# Covering an Acidic, Greasy Helical Face: Problems on a RelE/ParE-Family Toxin

The target is a toxin of the RelE/ParE family from Planctomycetota, and the binder is a nanobody. The surface it covers is built mostly from helices. Leu15, Val16, Leu27 and Leu34 of the target offer greasy patches, joined by Ile7 from a strand. Around them lie the acids Glu12, Asp28, Asp35 and Asp38, with Arg45 as a basic spot.

Target sequence: MSYDVVILRRAEEQLVEIATWISQRSLDGAARWLDAFDAATHQLRENPLNSSLAPEDEFVETEIRHVFFRTRRGATYRAIFTIIDREVRVLQVRGPGQSLVRPEDLPK

Starting nanobody: QVQLVESGGGLVQAGGSLRLSCAASGSTSSPRFMGWYRQAPGKQRELVAAIVFERTPLYADSVKGRFTLSRDNAKNTVYLQMNSLKPEDTAVYYCNVRSQMRYWGQGTQVTVSS

Predicted structure:
């Protein structure tokens, strides 16, 4: 049985912002980055519990996990998600050096 | 299952225009990526234009100002309007849609003669 992966509004905005930023130098680079994100979320459809708890998990009662993704020559990003029933809800996408998601921006 | 059908390719003189269509049949949840790739003989496939999450389209530098990507949600169709075509635009053009799964069209040939 697989999970449904849902990209929430804030994560969607972040994906567009990052892809647009990458595309200013290379549209092919943006496409490869989106492929990396797609591959990571595809794995979550099958086994999201295999992903580690995110540092943000320490600040809220809801279980918060993350999965890393990158292109071969690119920086490492992470998708931050929670699991509700059969849904993997992608909450945010963070790049290298970004601070943790604030507790008020996480589900309680 | 989703099937993508490309149309609108063909032979055109340099400076001319073509409009490619990619119609999706079958059930697709809100796709997070809809775009066009092209591949010329002996070259790697490259992304030409894409819409990510129904936002403003992104374009390769080589086609900016000449190509326009648009979407008709009612028809589940994406269009690539190609103006001021150059011989360098000669390639097989492939539609790509990504949702829970990645879908590719079979390709449509665009040939620009001088």
């Amino acid at each position: 049985m697989s999970y449904d992966v849902v990209i929430l509004r804030r994560a969607e905005e972040q994906l567009v912002e990052i892809a647009t930023w990458i595309s200013q130098r290379s549209l092919d680079g943006a496409a490869r980055w989106l492929d990396a994100f797609d591959a990571a979320t595809h794995q979550l459809r099958e086994n999201p519990l295999n992903s580690s708890l995110a540092p943000e998990d320490e600040f809220v009662e809801t279980e918060i996990r993350h999965v890393f993704f990158r292109t071969r020559r690119g920086a490492t990003y992470r998708a931050i998600f929670t699991i509700i029933d059969r849904e993997v809800r992608v909450l945010q996408v963070r790049g290298p050096g970004q601070s943790l998601v604030r507790p008020e921006d996480l589900p309680k | 299952q989703v099937q993508l059908v490309e149309s609108g390719g063909g032979l055109v003189q340099a400076g001319g225009s073509l409009r490619l269509s990619c119609a999706a049949s079958g059930s697709t949840s809100s796709p997070r990526f809809m775009g066009w790739y092209r591949q010329a003989p002996g070259k790697q496939r490259e992304l030409v234009a894409a819409i990510v999450f129904e936002r403003t389209p992104l374009y390769a530098d080589s086609v900016k100002g000449r190509f326009t990507l648009s979407r008709d949600n009612a028809k589940n169709t994406v269009y690539l309007q190609m103006n001021s075509l150059k011989p360098e635009d000669t390639a097989v053009y492939y539609c790509n849609v990504r949702s829970q799964m990645r879908y590719w069209g079979q390709g449509t040939q665009v040939t620009v003669s001088s």

Residues are numbered sequentially along each chain. In the starting model, binder Phe53 and Val52 sit in the second binding loop (CDR2) and pack on the greasy patches, as does Phe33 in the first (CDR1). Binder arginines 32, 55, 98 and 102 pair with target acids.

Everything here is computed, not measured: a structure prediction model's view of the interface decides each outcome, and no assay is involved. The parent sequence is the best design so far, and a variant replaces it only when predicted to be better.

## Glutamate in place of Phe53, threonine in place of Arg55

Problem: Do glutamate in place of Phe53 and threonine in place of Arg55, together, strengthen or weaken the predicted complex?

Solution: They are predicted to weaken it. In the parent sequence, Phe53 packs on target Ile7, Glu12, Leu15 and Val16, while Arg55 pairs with Glu12 and rests on Val16. The variant's placement is too uncertain to read new contacts. A likely reason is charge: the pair removes a positive partner of Glu12 and adds a negative side chain nearby.

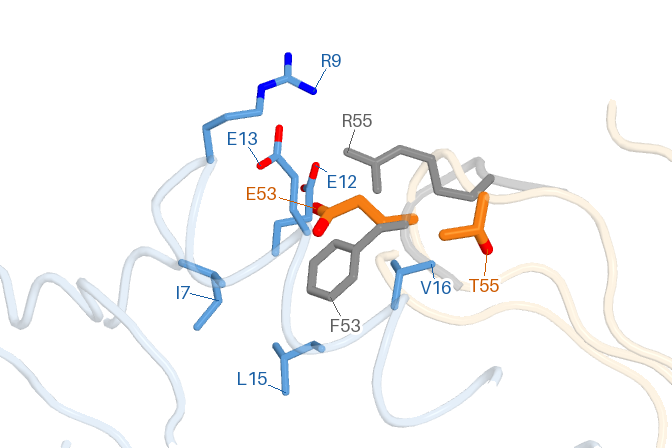
Glutamate in place of Phe53 and threonine in place of Arg55, laid onto the earlier pose, with the old side chains gray, the new ones orange and target residues Ile7, Arg9, Glu12, Glu13, Leu15 and Val16 blue. Throughout, dashed lines are the polar contacts of just the one model drawn; the text goes by what most predictions agree on, which may be fewer bonds.

## Isoleucine in place of Pro31, leucine in place of Arg55

Problem: What is the predicted effect on binding of isoleucine in place of Pro31 combined with leucine in place of Arg55?

Solution: Negative, by prediction. Pro31, in CDR1, has no steady contact with the target to lose. Arg55 has its salt bridge with Glu12 and its packing on Val16. Leucine could still offer grease to Val16 but cannot answer the acid's charge, which may be the cost. The model gives no dependable pose, and the two changes are not separated.

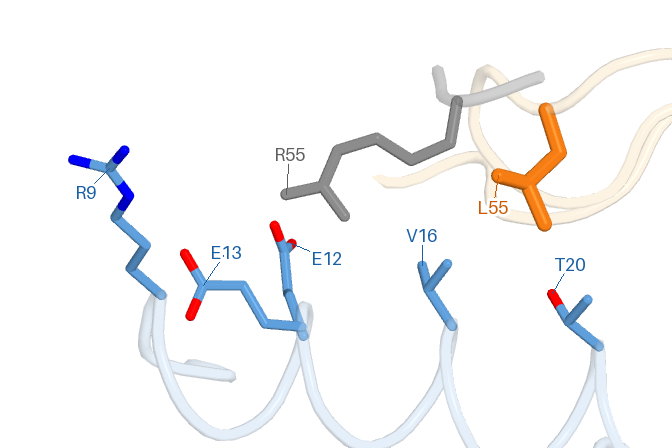
Leucine in place of Arg55, near target residues Arg9, Glu12, Glu13, Val16 and Thr20.

## Isoleucine in place of Leu58

Problem: Is the variant with isoleucine in place of Leu58 predicted to bind the target more strongly?

Solution: No, it is predicted to bind more weakly. Leu58, at the far end of CDR2, packs on target Thr20 and Leu27. Isoleucine is just as greasy and the same size, but branches differently, so shape may matter here more than greasiness. With no trustworthy pose for the variant, that remains a guess.

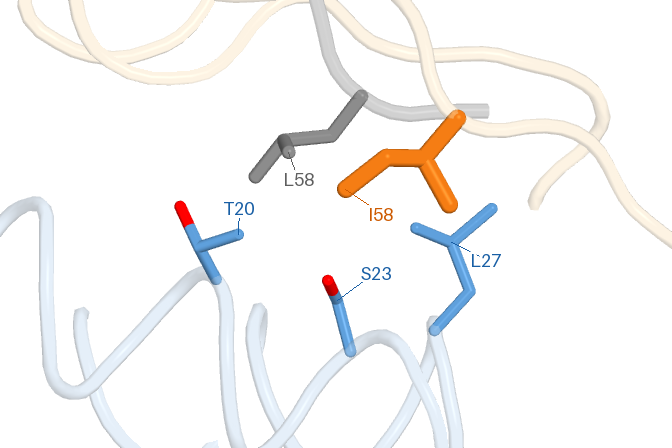
Isoleucine in place of Leu58, near target residues Thr20, Ser23 and Leu27.

## Lysine in place of Arg32, glutamate in place of Val52

Problem: Is the pairing of lysine in place of Arg32 with glutamate in place of Val52 a neutral change as far as predicted binding goes?

Solution: No, it is predicted to be detrimental. Arg32, in CDR1, forms a salt bridge with target Asp38, and Val52 packs on Leu34. Lysine keeps the positive charge, whereas glutamate puts a negative one where a greasy side chain was, so the second change looks the likelier culprit. The round does not isolate it, and the new pose is unclear.

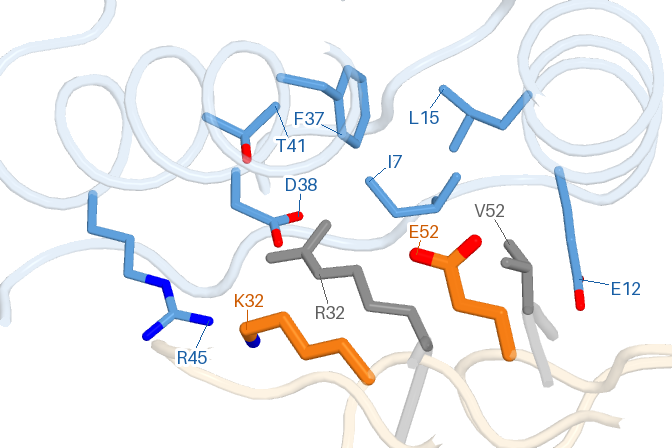
Lysine in place of Arg32 and glutamate in place of Val52, near target residues Ile7, Glu12, Leu15, Phe37, Asp38, Thr41 and Arg45.

## Methionine in place of Phe53, proline in place of Arg102

Problem: What happens to predicted binding if we go with methionine in place of Phe53 and proline in place of Arg102?

Solution: Nothing much; it is predicted to stay roughly level, so the parent sequence is kept. Met53 holds only Val16 of Phe53's four partners. In the third loop (CDR3), Arg102 gives up its salt bridge with Asp35, and Pro102 packs on Asp38 instead. Leu58 also loses Thr20. The contacts alone would suggest a loss, and they do not explain the level result.

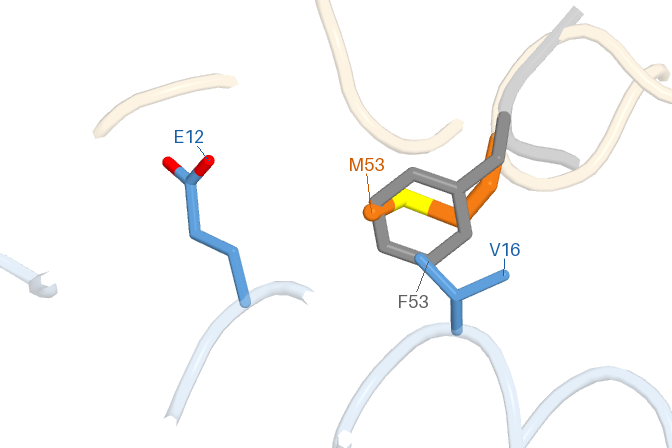
Methionine in place of Phe53, with the old binder laid onto the new pose, near target residues Glu12 and Val16.

## Phenylalanine in place of Leu58

Problem: Would phenylalanine in place of Leu58 be a predicted improvement on the parent sequence?

Solution: No, a predicted step backward. Leu58 packs on Thr20 and Leu27 of the target. Phenylalanine is greasy too, but bulkier, and may not fit the space leucine fills. Isoleucine also fares worse here, so greasiness alone does not seem to be enough. The variant's own contacts cannot be read with confidence.

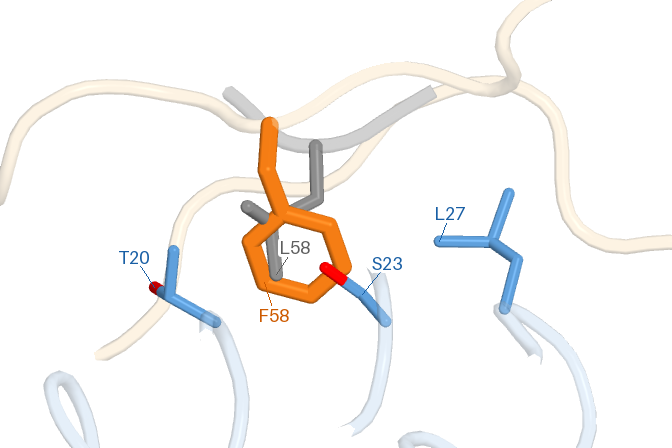
Phenylalanine in place of Leu58, near target residues Thr20, Ser23 and Leu27.

## Tyrosine in place of Phe53

Problem: Does tyrosine in place of Phe53 strengthen or weaken the predicted complex?

Solution: It is predicted to weaken it. The change keeps the aromatic ring and adds one hydroxyl. Phe53 lies against Ile7, Leu15 and Val16, as well as Glu12, and a polar group may be poorly suited to such greasy company. This single change shows how particular the position seems to be, though no reliable pose shows where the hydroxyl goes.

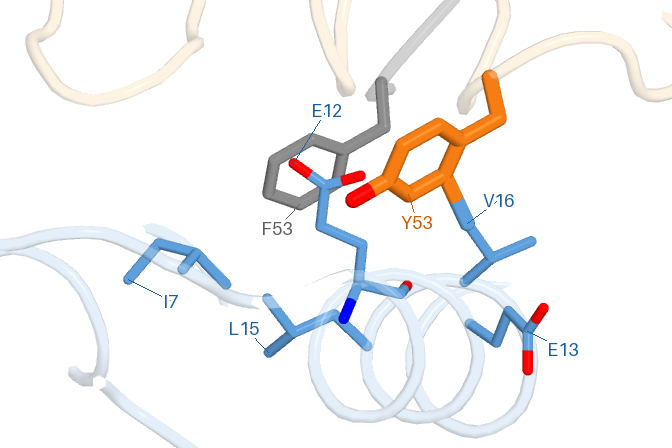
Tyrosine in place of Phe53, near target residues Ile7, Glu12, Glu13, Leu15 and Val16.

## Lysine in place of Phe53, leucine in place of Gln100

Problem: What is the predicted effect on binding of lysine in place of Phe53 together with leucine in place of Gln100?

Solution: Negative, again by prediction. Lysine might be expected to attract Glu12, but it would also set a charge among Ile7, Leu15 and Val16. In CDR3, Gln100 hydrogen-bonds to target Arg45, which leucine's side chain cannot do. Either loss could matter; the round cannot apportion them, and the pose is uncertain.

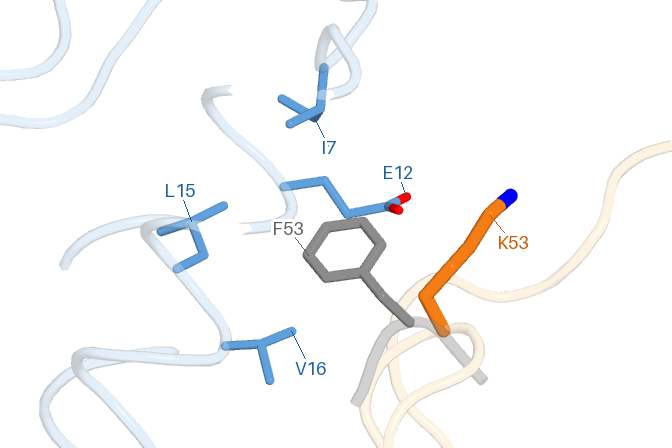
Lysine in place of Phe53, laid onto the earlier pose, near target residues Ile7, Glu12, Leu15 and Val16.

## Glutamine in place of Phe33, leucine in place of Phe53

Problem: Is the variant with glutamine in place of Phe33 and leucine in place of Phe53 predicted to bind more strongly?

Solution: No, it is predicted to bind more weakly. Phe33 packs on target Leu34, and Phe53 on its cluster of Ile7, Glu12, Leu15 and Val16. Both aromatic rings go at once, one for a polar side chain and one for a smaller greasy one. Reduced greasy contact is a plausible reason, but the model settles on no clear pose, and neither change is tested alone.

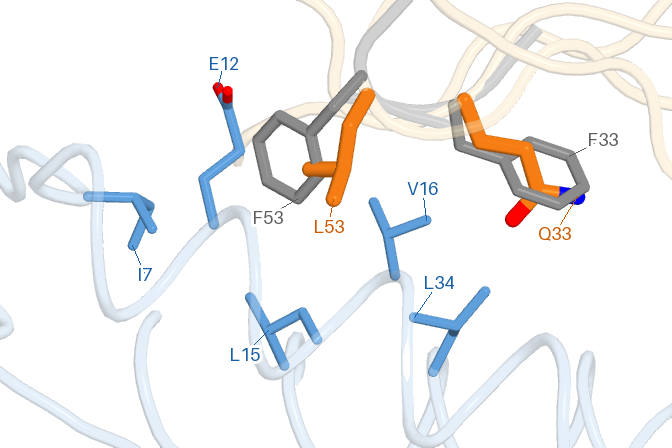
Leucine in place of Phe53 and glutamine in place of Phe33, laid onto the earlier pose, near target residues Ile7, Glu12, Leu15, Val16 and Leu34.

## Leucine in place of Tyr59, aspartate in place of Met101

Problem: Is the combination of leucine in place of Tyr59 and aspartate in place of Met101 neutral for predicted binding?

Solution: No, it is predicted to be beneficial, and both changes enter the parent sequence. Residue 59, in CDR2, only grazes target Leu27 before and after. In CDR3, Met101 has no steady contact, while Asp101 forms a salt bridge with Arg45. Opposite charges make that the likelier source of the gain, though the pair is untested separately. Nearby, Val52 now packs on Val16, and Gln100 packs on Asp4 and gains a backbone hydrogen bond to Arg45.

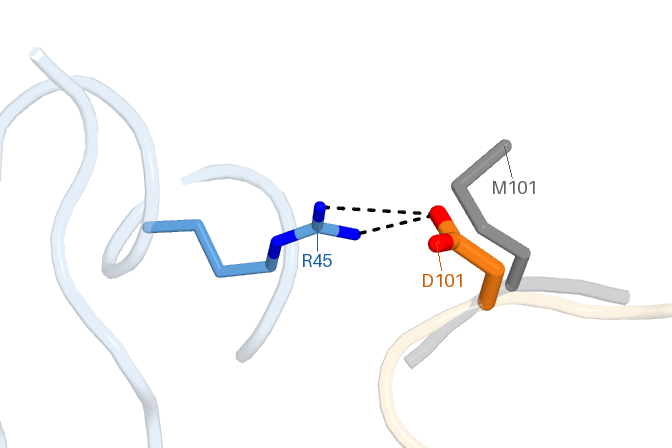
Aspartate in place of Met101, near target residue Arg45.

## Glycine in place of Val52

Problem: What happens to predicted binding if we go with glycine in place of Val52?

Solution: It gets much weaker, according to the prediction. Val52 packs on target Val16 in the parent sequence. Glycine has no side chain to offer, so that greasy contact has nothing to replace it. This seems a sufficient reason for a loss, though perhaps not for its size, and the variant has no dependable pose.

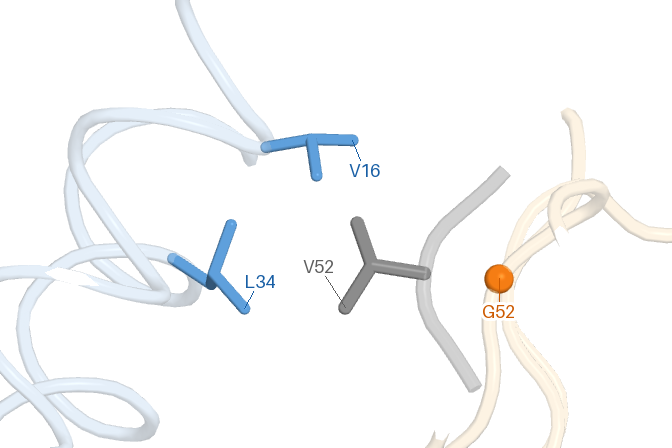
Glycine in place of Val52, laid onto the earlier pose, near target residues Val16 and Leu34.

## Asparagine in place of Arg32

Problem: Would asparagine in place of Arg32 be a predicted improvement on the parent sequence?

Solution: No, a predicted step backward. Arg32 does three jobs: it packs on target Ile7, pairs with Asp38 and hydrogen-bonds to Thr41. Asn32 keeps only a faint touch on Ile7, and Gln100 loses its packing on Asp4. Asparagine is shorter and uncharged, which fits the loss of the salt bridge.

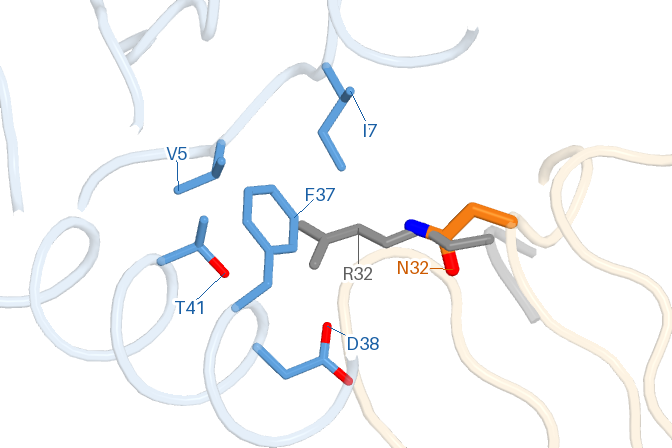
Asparagine in place of Arg32, near target residues Val5, Ile7, Phe37, Asp38 and Thr41.

## Arginine in place of Phe33

Problem: Does arginine in place of Phe33 strengthen or weaken the predicted complex?

Solution: It is predicted to strengthen it, and Arg33 joins the parent sequence. Phe33 packs on target Leu34. Arg33 keeps that packing and adds salt bridges with Asp35 and Asp38, so a positive charge seems to suit this acidic spot. The neighbors pay something: Arg98 trades its salt bridge with Asp35 for packing on Asp38, Arg102 loses its salt bridge with Asp38, and Gln100 loses Asp4.

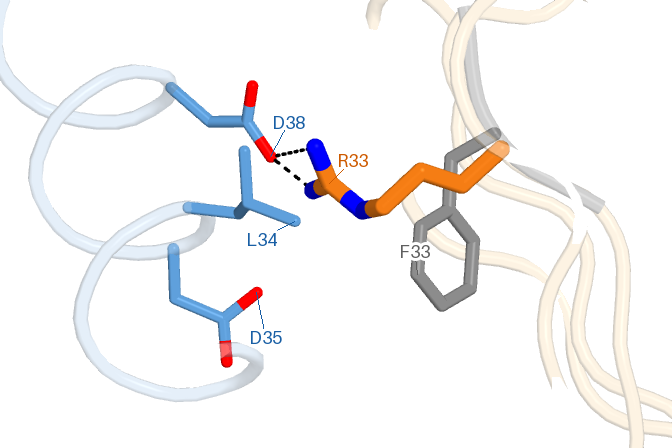
Arginine in place of Phe33, near target residues Leu34, Asp35 and Asp38.

## Threonine in place of Arg32, methionine in place of Phe53

Problem: What is the predicted effect on binding of threonine in place of Arg32 plus methionine in place of Phe53?

Solution: Negative, and strongly so in the prediction. Met53 keeps all four of Phe53's partners. Thr32 still packs on and hydrogen-bonds to Asp38, but the salt bridge, Ile7 and Thr41 are gone. Losing arginine's charge is therefore the more visible cost, though the changes come together. Leu47, in the framework, also loses its backbone hydrogen bond to Asp28. Small gains elsewhere, such as Arg33 hydrogen-bonding to the backbone of Ala31, do not offset this.

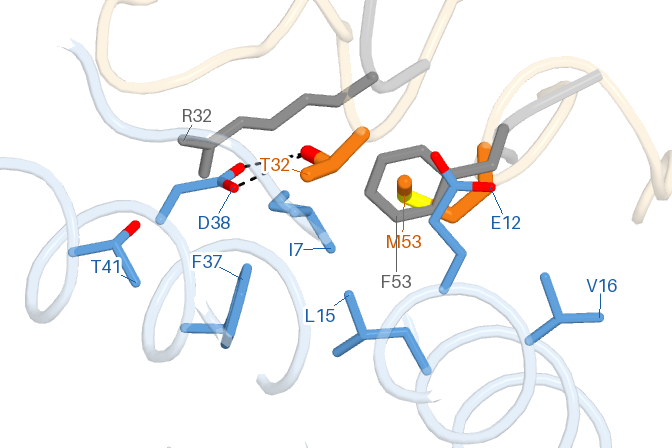
Methionine in place of Phe53 and threonine in place of Arg32, near target residues Ile7, Glu12, Leu15, Val16, Phe37, Asp38 and Thr41.

## Proline in place of Leu58, serine in place of Arg102

Problem: Is the variant with proline in place of Leu58 and serine in place of Arg102 predicted to bind more strongly?

Solution: No, it is predicted to bind more weakly. Leu58 packs on target Ala19, Thr20 and Leu27, and Arg102 pairs with Asp35; their replacements make no steady contact. Arg98 recovers a salt bridge with Asp35 but gives up its packing on Asp38. The lost greasy contact and the lost charge may both contribute, in unknown shares.

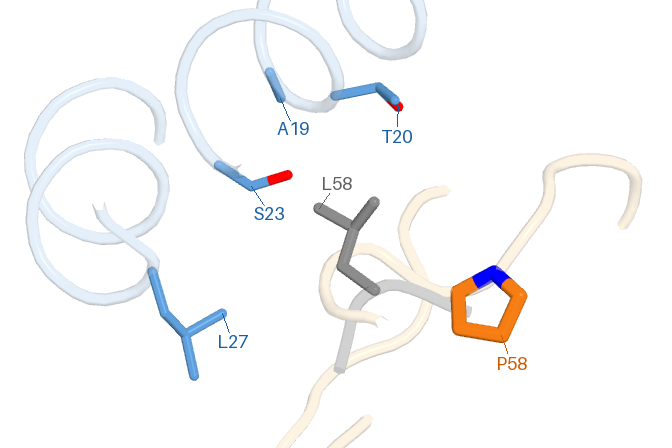
Proline in place of Leu58, near target residues Ala19, Thr20, Ser23 and Leu27.

## Tyrosine in place of Leu59, valine in place of Arg98

Problem: Is the pairing of tyrosine in place of Leu59 with valine in place of Arg98 neutral for predicted binding?

Solution: No, it is predicted to be beneficial, and the parent sequence takes up both. Residue 59 returns to its starting identity and still only grazes Leu27. Arg98 gives up packing and a salt bridge with target Asp38, leaving Val98 a faint touch, while Arg102 gains a salt bridge with that same acid. Perhaps one fewer arginine crowding Asp38 helps, but the contacts do not settle it, nor which change matters.

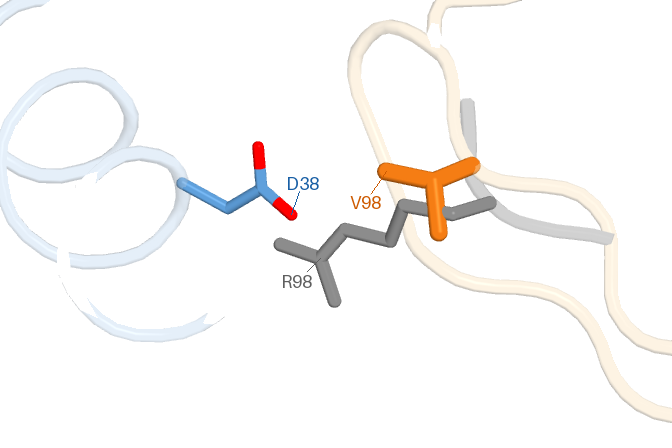
Valine in place of Arg98, near target residue Asp38.

## The design that results

The last parent sequence is the overall best, predicted to be far better than the start. It differs from it by arginine in place of Phe33, valine in place of Arg98 and aspartate in place of Met101.

Final nanobody: QVQLVESGGGLVQAGGSLRLSCAASGSTSSPRRMGWYRQAPGKQRELVAAIVFERTPLYADSVKGRFTLSRDNAKNTVYLQMNSLKPEDTAVYYCNVVSQDRYWGQGTQVTVSS

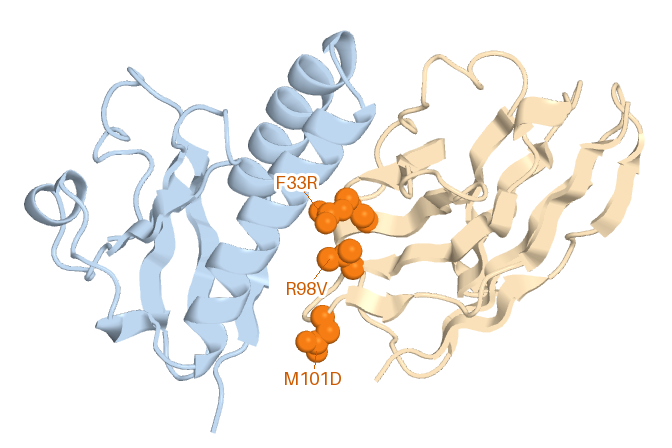
The whole final complex, with the target pale blue, the binder pale orange and the side chains that differ from the start shown as orange spheres.

## What this target wants from a binder

The predictions favor a greasy center with charges matched around it. At binder position 53, phenylalanine is never bettered: tyrosine alone is worse, and glutamate, lysine and leucine are worse in company. Methionine is less clear, level in one pair and far worse in another. Position 52 favors a greasy side chain such as valine, with glycine a large loss. Position 58 favors leucine over isoleucine and phenylalanine, so shape seems to count there.

Toward target Asp35 and Asp38, arginine is favored at positions 32 and 33. Asparagine alone at 32 is worse, and lysine and threonine there fail only in pairs. More arginine is not always better, since valine at 98 arrives with a gain. Position 102 remains open: its arginine pairs with both acids in the final model, yet proline there is tolerated in one pair.

Toward target Arg45, an acid at position 101 looks helpful, though it was tested only in a pair. Arg55 is best left alone on present evidence, but its role is uncertain: in the final model it packs on Val16 and lies near the like-charged Arg9. What to avoid is clearest at the center, where the predictions disfavor placing charge in the greasy patch or stripping away the side chain that fills it.